Side-chain edits in an antibody Fv against a Rhodobacterales HPt domain

The helical face of this HPt domain-containing protein from Rhodobacterales mixes hydrocarbon with charged and polar groups. A binder must cover the former without leaving the latter buried and unpaired. Every structure and binding effect described here is computed, not measured.

Target: MTDYAEKVLQIRHRFLANLEQRLGGIEAEIRRVEQGAPGAAADLHLALHDLTGNAAMLGLDEMTAEARRGLAVLEGGRLEAEAGRAAALDDIRASVARLLELKK

Starting Fv: VH: EVQLVESGGGLVQPGGSLRLSCAASGFFISDYGIHWVRQAPGKGLEWVASINLEYDIKSYADSVKGRFTISADTSKNTAYLQMNSLRAEDTAVYYCARTSTPYFGLVIRFPYWGQGTLVTVSS VL: DIQMTQSPSSLSASVGDRVTITCRASQSIGNDLAWYQQKPGKAPKLLIYSARYLQSGVPSRFSGSRSGTDFTLTISSLQPEDFATYYCQQAGFIGEPSTFGQGTKVEIK

A model of the two together, with the target as the first chain:
């Protein structure tokens, strides 16, 4: 096994081992959006974007697909209007719950 | 408030050594990637080295491998760049920079930078 | 290493102009490209991440796009504070080298 392949496996293991804590950070950003905190929507978008990219780079296909669903909620502009924001945030929460299920 | 403050730059002779410090505040360096990027006078940006304490990974540009060592002291919330066997072409402003998110910092980009510290390698 | 070739090396423009800067990667990097602005004596400032997303606090006149290995930074209406040098960066994976383009200096005409 090459040094690169071994390094990727090490990163994947650590990524999965801490996934609940990592997803807790996303839940905190969702709460900040609900509270109207300045920049919170952008921070949430960045966190979901990075989760999606990291899962893809680590070959975690089911997690990538689920994270993309959460990211798509934000990229559809659903947080821009106060009407529908709560439903959009609930959709993102559902993606987080499914990501936790994938960890087992 | 996130801040990065570099120190330890100065004038050094070729073949000499310096240690740069990057003192971090407003976040724990154990949760992020810390990178060194340098800029020679009148030139562009050059990535130099990185440390990620969460994944225990260090990496270096080919131009500095074997001469520079990146490290960190979490008790001081400070990263270091030990520079040995310095050459005239190492003359630059050295910046430290932090990656974006504490939990998903596998992709390398820098929303936070220090002010830089000048290293001059000259006889 | 991935090479990032930036063009032009410099340009002159007036306030209000539309400015386009391009960056080409020597191989496929997906959307893993960032854009930075740097003013003399200052640290770089992140503008765009993942080829097209605006960093928090960056004005909407900045935008990024990708076509294959070609990446574009556009300033839709140049402002006085936008005279600076711009760099692209291949925003690689942890543990791998990252590379910057050579820079594009935007000067007042």
């Amino acid at each position: 096994m090459t040094d690169y392949a071994e390094k990727v496996l090490q990163i994947r293991h650590r990524f999965l081992a801490n996934l609940e804590q990592r997803l807790g950070g996303i839940e905190a950003e969702i709460r900040r959006v609900e509270q109207g905190a300045p920049g919170a929507a952008a921070d949430l978008h960045l966190a979901l974007h990075d989760l999606t990219g990291n899962a893809a780079m680590l070959g975690l296909d089911e997690m990538t697909a689920e994270a993309r669903r959460g990211l798509a909620v934000l990229e559809g502009g659903r947080l821009e209007a106060e009407a529908g924001r709560a439903a959009a945030l609930d959709d993102i929460r559902a993606s987080v719950a499914r990501l936790l299920e994938l960890k087992k | 408030e996130v801040q990065l403050v570099e120190s330890g730059g100065g004038l050094v002779q070729p073949g000499g050594s310096l240690r740069l410090s990057c003192a971090a505040s407003g976040f724990f360096i154990s949760d992020y990637g810390i990178h060194w990027v340098r800029q020679a006078p009148g030139k562009g940006l050059e990535w130099v080295a990185s440390i990620n304490l969460e994944y225990d990974i260090k990496s270096y540009a080919d131009s500095v491998k074997g001469r520079f060592t990146i490290s960190a002291d979490t008790s001081k919330n400070t990263a270091y760049l030990q520079m040995n066997s310095l050459r005239a072409e190492d003359t630059a402003v050295y910046y430290c920079a932090r990656t974006s998110t504490p939990y998903f910092g596998l992709v390398i980009r820098f929303p936070y930078w220090g002010q830089g510290t000048l290293v001059t390698v000259s006889s | 290493d991935i090479q990032m070739t930036q063009s032009p090396s410099s340009l002159s423009a007036s306030v209000g102009d539309r400015v386009t800067i391009t960056c080409r990667a020597s191989q496929s990097i997906g959307n893993d490209l960032a854009w930075y602005q740097q003013k003399p004596g200052k640290a770089p400032k992140l503008l765009i991440y993942s080829a097209r997303y605006l960093q928090s606090g960056v004005p909407s006149r900045f935008s990024g796009s990708r076509s294959g290995t070609d990446f574009t930074l556009t300033i839709s209406s140049l402002q006085p504070e936008d005279f600076a040098t711009y760099y692209c960066q291949q925003a690689g994976f942890i543990g791998e080298p990252s590379t910057f383009g050579q820079g594009t200096k935007v000067e007042i005409k």

HC and LC mark heavy- and light-chain residues, numbered sequentially along each chain; unprefixed residues are the target's. Each mutant is made from and compared with the baseline, the best design so far.

The first mutant is HC E54->D/HC Y103->W. The glutamate, in CDR-H2, pairs with R22 and makes a backbone hydrogen bond with R14; the tyrosine, in CDR-H3, lies against R22 and G25. Predicted binding is improved, and both edits enter the baseline. The new residues keep these contacts while HC Y55 gains packing on F15 and R22, suggesting a closer fit that neither edit can claim alone.

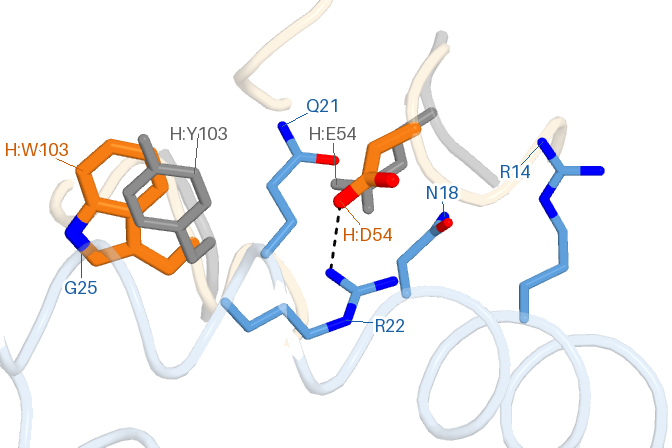
HC E54->D/HC Y103->W near R14, R22 and G25, with old side chains gray, new ones orange and target residues blue. Only one of the repeated predictions is pictured each time, with dashes for its possible hydrogen bonds; the text follows the consensus of the predictions, so the two can differ.

HC S59->Y/HC L106->P replaces a serine that grazes K7 and a CDR-H3 leucine resting on I11, N54 and L58. The mutant is predicted to bind far worse, with no reliable pose. Proline may distort the loop, though the tyrosine could also contribute.

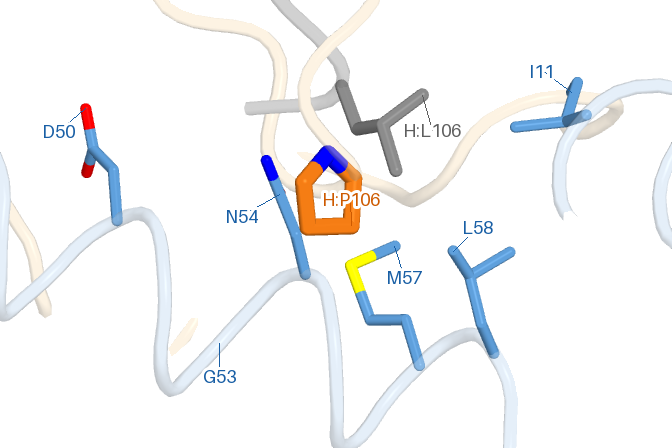
HC L106->P, overlaid on the earlier pose, near I11, N54 and L58.

HC S100->R/HC L106->F changes the same leucine and a serine that brushes L46 and D50. It comes out far behind in the prediction, and its placement is uncertain. Either larger side chain might crowd the interface.

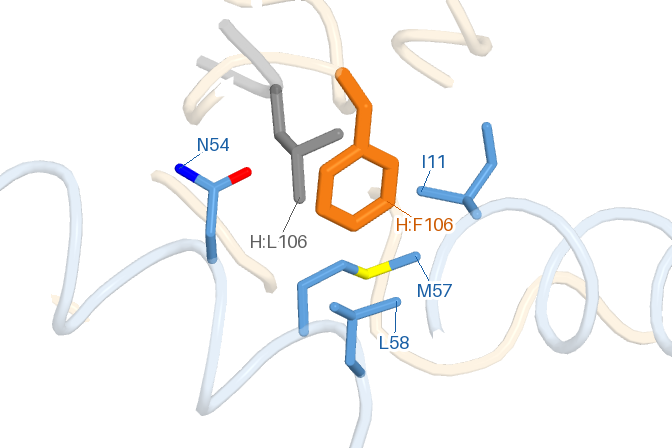
HC L106->F near I11, N54, M57 and L58.

In HC Y55->W/LC F93->V, the tyrosine covers I11, R14, F15 and R22 and hydrogen-bonds to R22, while the CDR-L3 phenylalanine covers V8, I11, M57 and L58. Predicted binding is reduced. Tryptophan loses R14 and the hydrogen bond, and valine scarcely reaches M57. The uncovered nonpolar patch is a plausible cause.

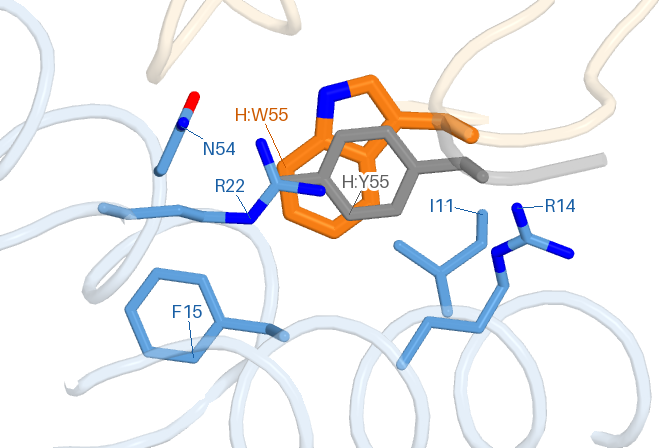
HC Y55->W near I11, R14, F15 and R22.

HC Y55->F/HC V107->I edits that tyrosine along with a valine that just reaches N54. This mutant comes out ahead in the prediction and becomes the baseline. Phenylalanine retains I11, F15 and R22 and makes a backbone hydrogen bond with Q10, while isoleucine packs against D50, G53 and M57. The hydroxyl appears dispensable, and the longer aliphatic side chain may fill spare room.

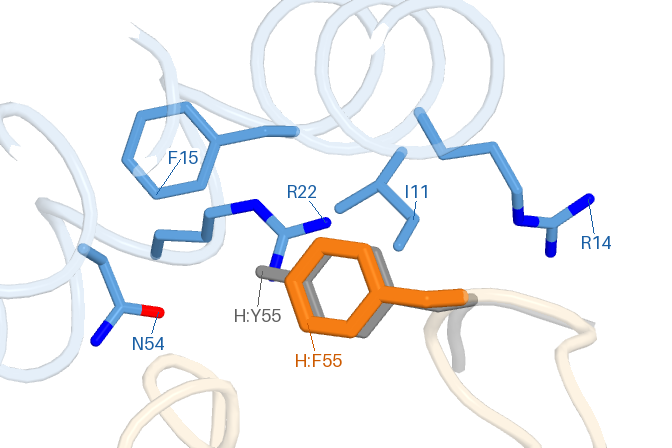
HC Y55->F near I11, F15 and R22.

HC F55->V/HC F104->M/HC I107->P alters both new residues and a phenylalanine lodged among F15, R22, I26, D50, L51 and N54. Predicted binding is greatly reduced, and no dependable pose emerges. Lost packing and a proline-constrained loop are both possible causes.

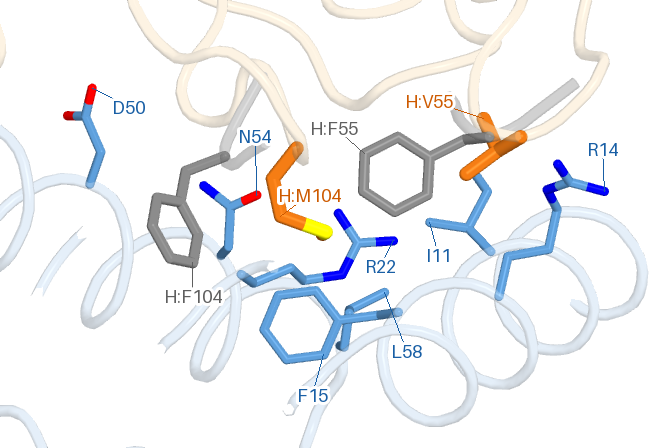
HC F104->M/HC F55->V, overlaid on the earlier pose, near I11, F15, R22 and N54.

HC W103->Y restores the starting residue where tryptophan packs on R22 and forms a backbone hydrogen bond with it. Predicted binding is essentially unchanged, and the baseline stays. Tyrosine keeps those contacts and adds packing and a hydrogen bond with Q21, but backbone bonds to Q10 disappear elsewhere. Either ring seems adequate.

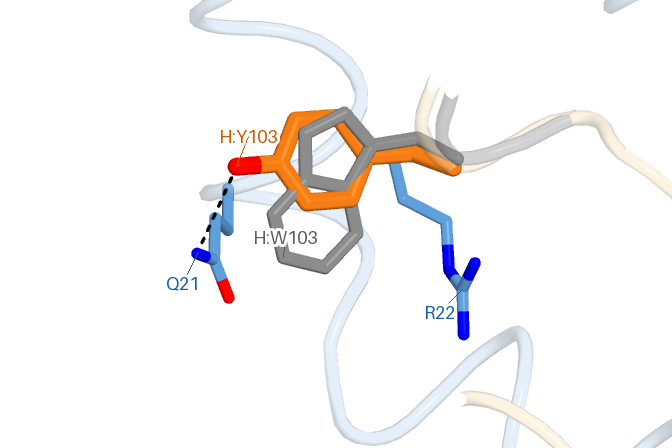
HC W103->Y beside Q21 and R22.

HC T101->V/LC Y49->F removes hydroxyls from a threonine that touches L46 and hydrogen-bonds to D50, and from a framework tyrosine lying on L46 and H49. The mutant is predicted to bind much worse and has no trustworthy pose. Losing polar groups beside charged or polar target residues may be costly, but the edits cannot be separated.

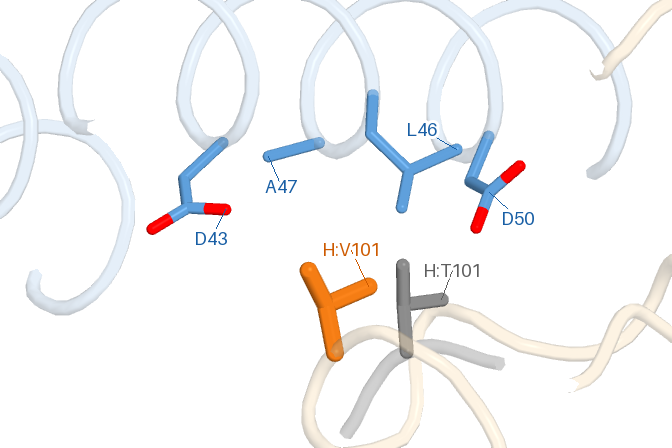
HC T101->V near L46, A47 and D50.

HC G105->R/LC E96->N replaces a glycine in slight contact with N54 and a glutamate resting on Y4. It falls far behind in the prediction, without a credible pose. Arginine may not fit where the loop passes so close to the helix.

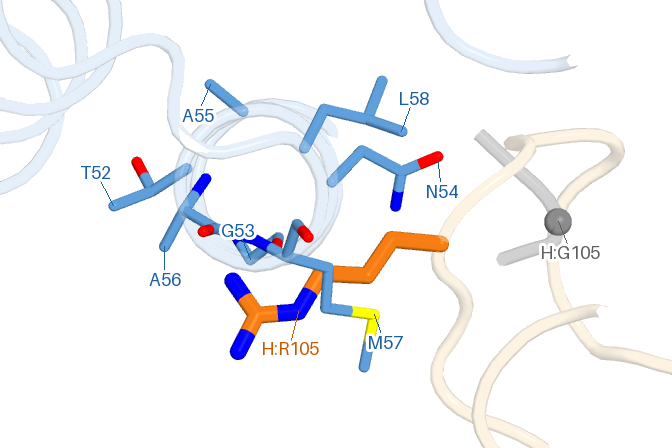
HC G105->R, overlaid on the earlier pose, near G53, N54 and M57.

HC I107->L/LC Y49->F/LC G95->D changes the isoleucine on D50, G53 and M57, the tyrosine on L46 and H49, and a glycine whose backbone hydrogen-bonds to K7. Predicted binding drops sharply, and the pose is unresolved. LC Y49->F has now featured in two such losses, which casts suspicion on it without isolating it.

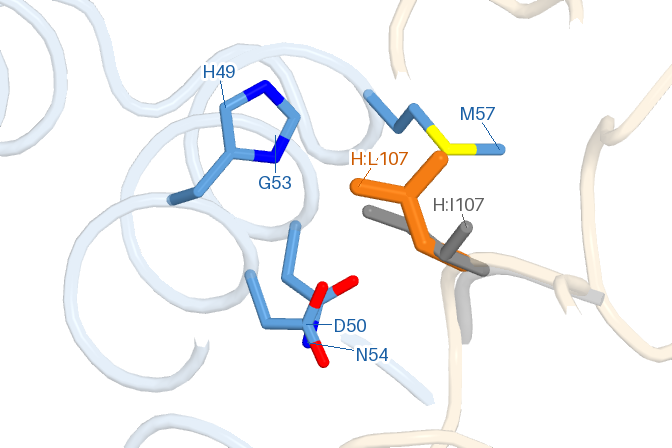
HC I107->L near D50, G53 and M57.

LC G95->L changes only that CDR-L3 glycine beside K7. The mutant is predicted to bind better and is carried forward. Leucine packs on Y4, K7, V8 and I11, and LC E96 gains a hydrogen bond to Y4. Covering this largely nonpolar surface apparently outweighs the lost K7 bond and the neighboring residues' withdrawal from I11.

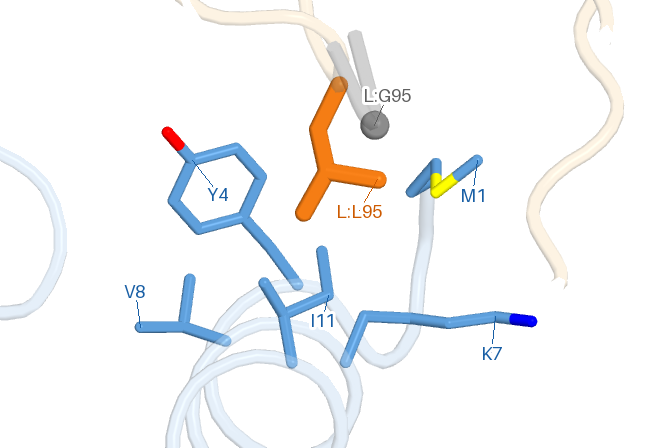
LC G95->L near Y4, K7, V8 and I11.

HC L106->F, now alone, replaces the leucine that packs on I11, N54 and L58 and makes a backbone hydrogen bond with N54. Predicted binding is greatly reduced. The ring touches the same residues, but the bond is gone, suggesting that its bulk displaces the loop. This edit could account for the earlier loss alongside HC S100->R.

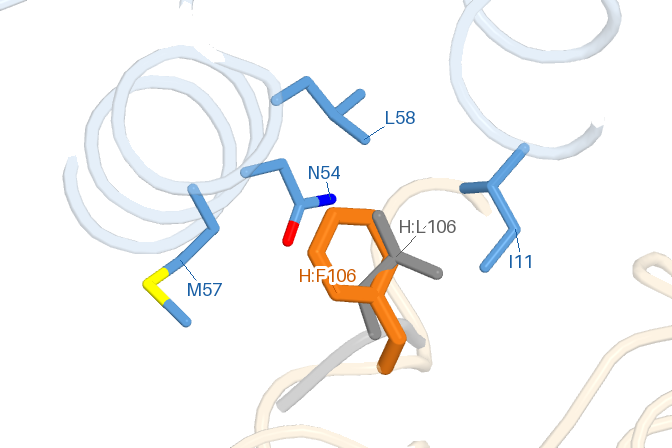
HC L106->F against I11, N54 and L58.

HC L106->I puts an isomer into the same site. It comes out behind in the prediction, though less severely. Isoleucine preserves leucine's contacts, including the backbone bond, yet HC T101 and HC I107 lose packing on D50, and HC F104 on N54. Branching nearer the backbone may shift the loop, so shape seems to matter as well as size.

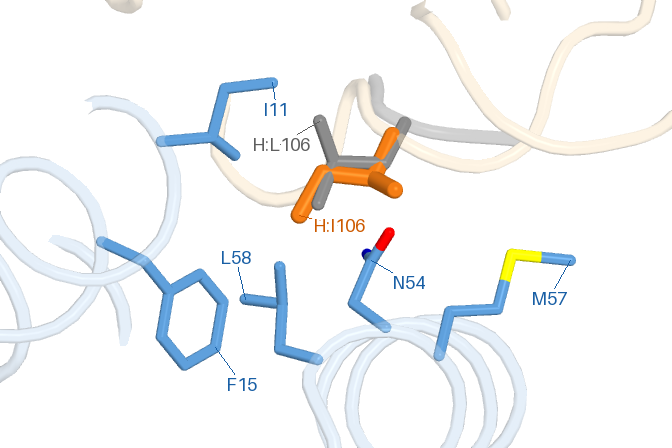
HC L106->I near I11, N54 and L58.

HC F104->Q/HC L106->F changes that leucine together with the phenylalanine set against F15, L51 and their neighbors. The mutant is predicted to bind far worse. Glutamine finds no stable contact, the new ring leaves I11 for M57, and HC D54 loses its R22 salt bridge. An amide probably suits this nonpolar pocket poorly, but HC L106->F is already damaging alone.

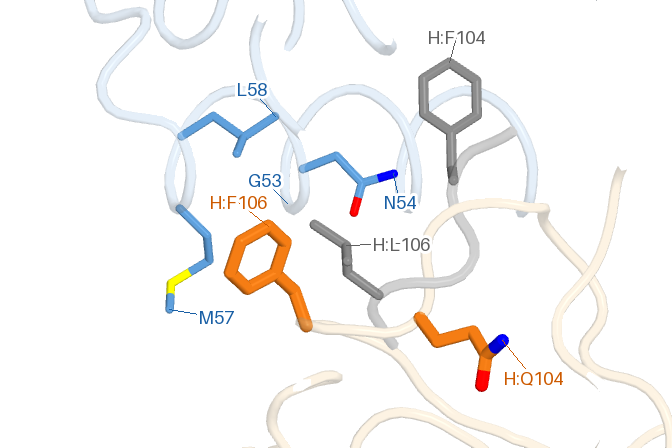
HC F104->Q/HC L106->F near N54, M57 and L58, with the old binder overlaid on the new pose.

HC T101->Y/LC E96->F replaces residues that hydrogen-bond to D50 and Y4, respectively. Predicted binding is reduced. Tyrosine leaves L46 and D50 to pack on A47 and hydrogen-bond to E29, while phenylalanine merely packs on Y4. The new contacts apparently do not repay those surrendered.

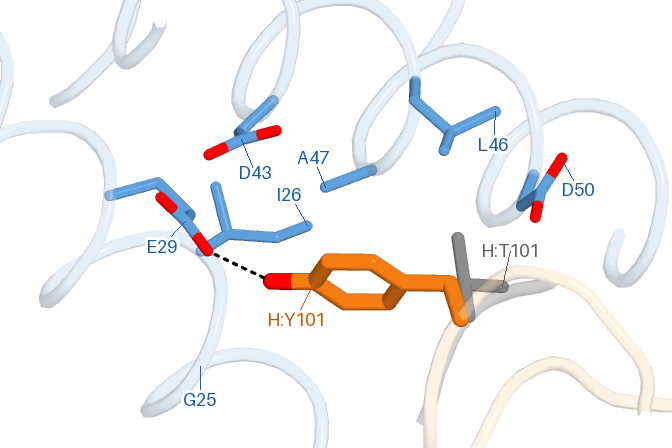
HC T101->Y near E29, A47 and D50.

HC W103->Y/HC F104->L/HC I108->L edits the tryptophan on Q21 and R22, the phenylalanine in the F15 and L51 pocket, and an isoleucine with no lasting target contact. It comes out ahead in the prediction and becomes the baseline. Tyrosine hydrogen-bonds to Q21, HC L104 keeps the ring's contacts except I26, and HC L108 stays off the target. The tyrosine edit was neutral earlier, so the leucines may be responsible, but the contacts do not explain the gain.

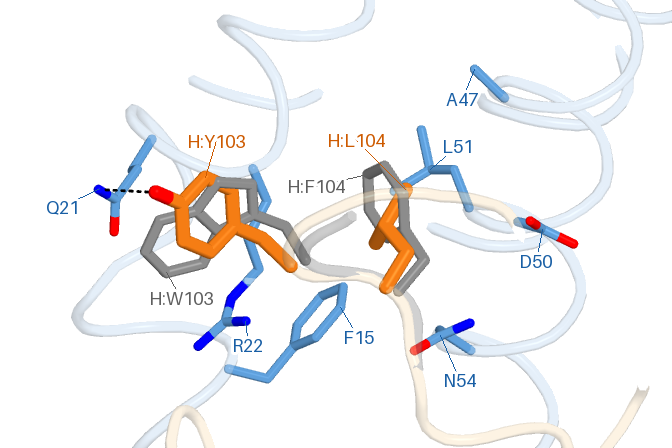
HC F104->L/HC W103->Y near F15, Q21, R22 and L51.

HC T101->R/LC R52->K changes the threonine that touches A47 and hydrogen-bonds to D50, and an arginine with no persistent target contact. Predicted binding is about the same, so neither edit is kept. HC R101 forms a salt bridge with E29 and packs on L46, A47 and D50, while the lysine stays clear. The salt bridge may offset the lost hydrogen bond, which is evidently replaceable.

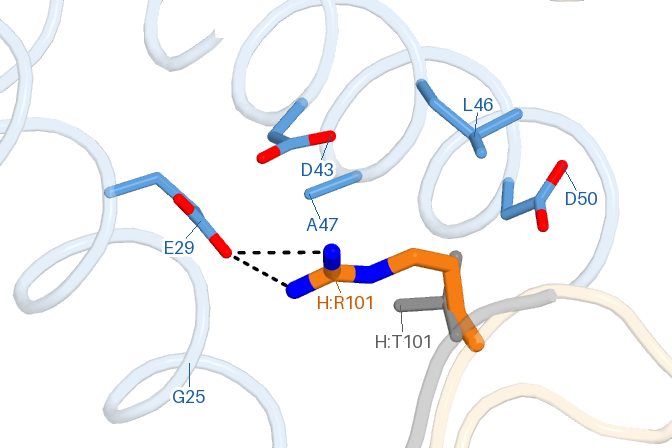
HC T101->R near E29, L46, A47 and D50.

The best design carries HC E54->D/HC Y55->F/HC F104->L/HC V107->I/HC I108->L/LC G95->L. It is predicted to bind far better than the starting Fv, with a confidently modelled interface.

Final Fv: VH: EVQLVESGGGLVQPGGSLRLSCAASGFFISDYGIHWVRQAPGKGLEWVASINLDFDIKSYADSVKGRFTISADTSKNTAYLQMNSLRAEDTAVYYCARTSTPYLGLILRFPYWGQGTLVTVSS VL: DIQMTQSPSSLSASVGDRVTITCRASQSIGNDLAWYQQKPGKAPKLLIYSARYLQSGVPSRFSGSRSGTDFTLTISSLQPEDFATYYCQQAGFILEPSTFGQGTKVEIK

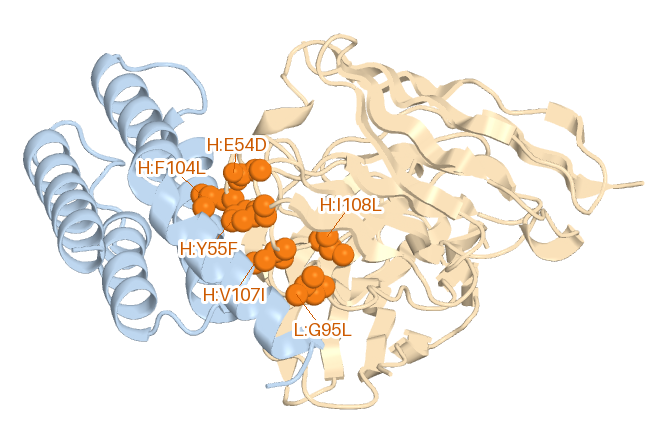
The final complex, with target pale blue, binder pale orange and side chains that differ from the start as orange spheres.

The predictions favor closely fitted nonpolar side chains at the center of this site: leucine at HC 104 against F15 and L51, leucine at HC 106 against I11 and L58, and isoleucine at HC 107 over G53 and M57. Both leucines also make backbone hydrogen bonds with N54. Phenylalanines at HC 55 and LC 93 extend the cover, and leucine at LC 95 adds packing on Y4, K7 and I11. The best-isolated preferences are for leucine at HC 106 and LC 95.

Around this center, the favored design pairs HC D54 with R22, HC R109 and HC T101 with D50, and LC E96 with Y4. It sets an aromatic ring at HC 103 against Q21 and R22, and LC Y49, LC S50 and LC Y53 along H45, H49 and E75. The predictions argue against phenylalanine or isoleucine at HC 106. Less certainly, because these edits occur only in combinations, they discourage proline in CDR-H3, glutamine at HC 104, bulk at HC 105, a small residue at LC 93 and loss of the LC Y49 hydroxyl.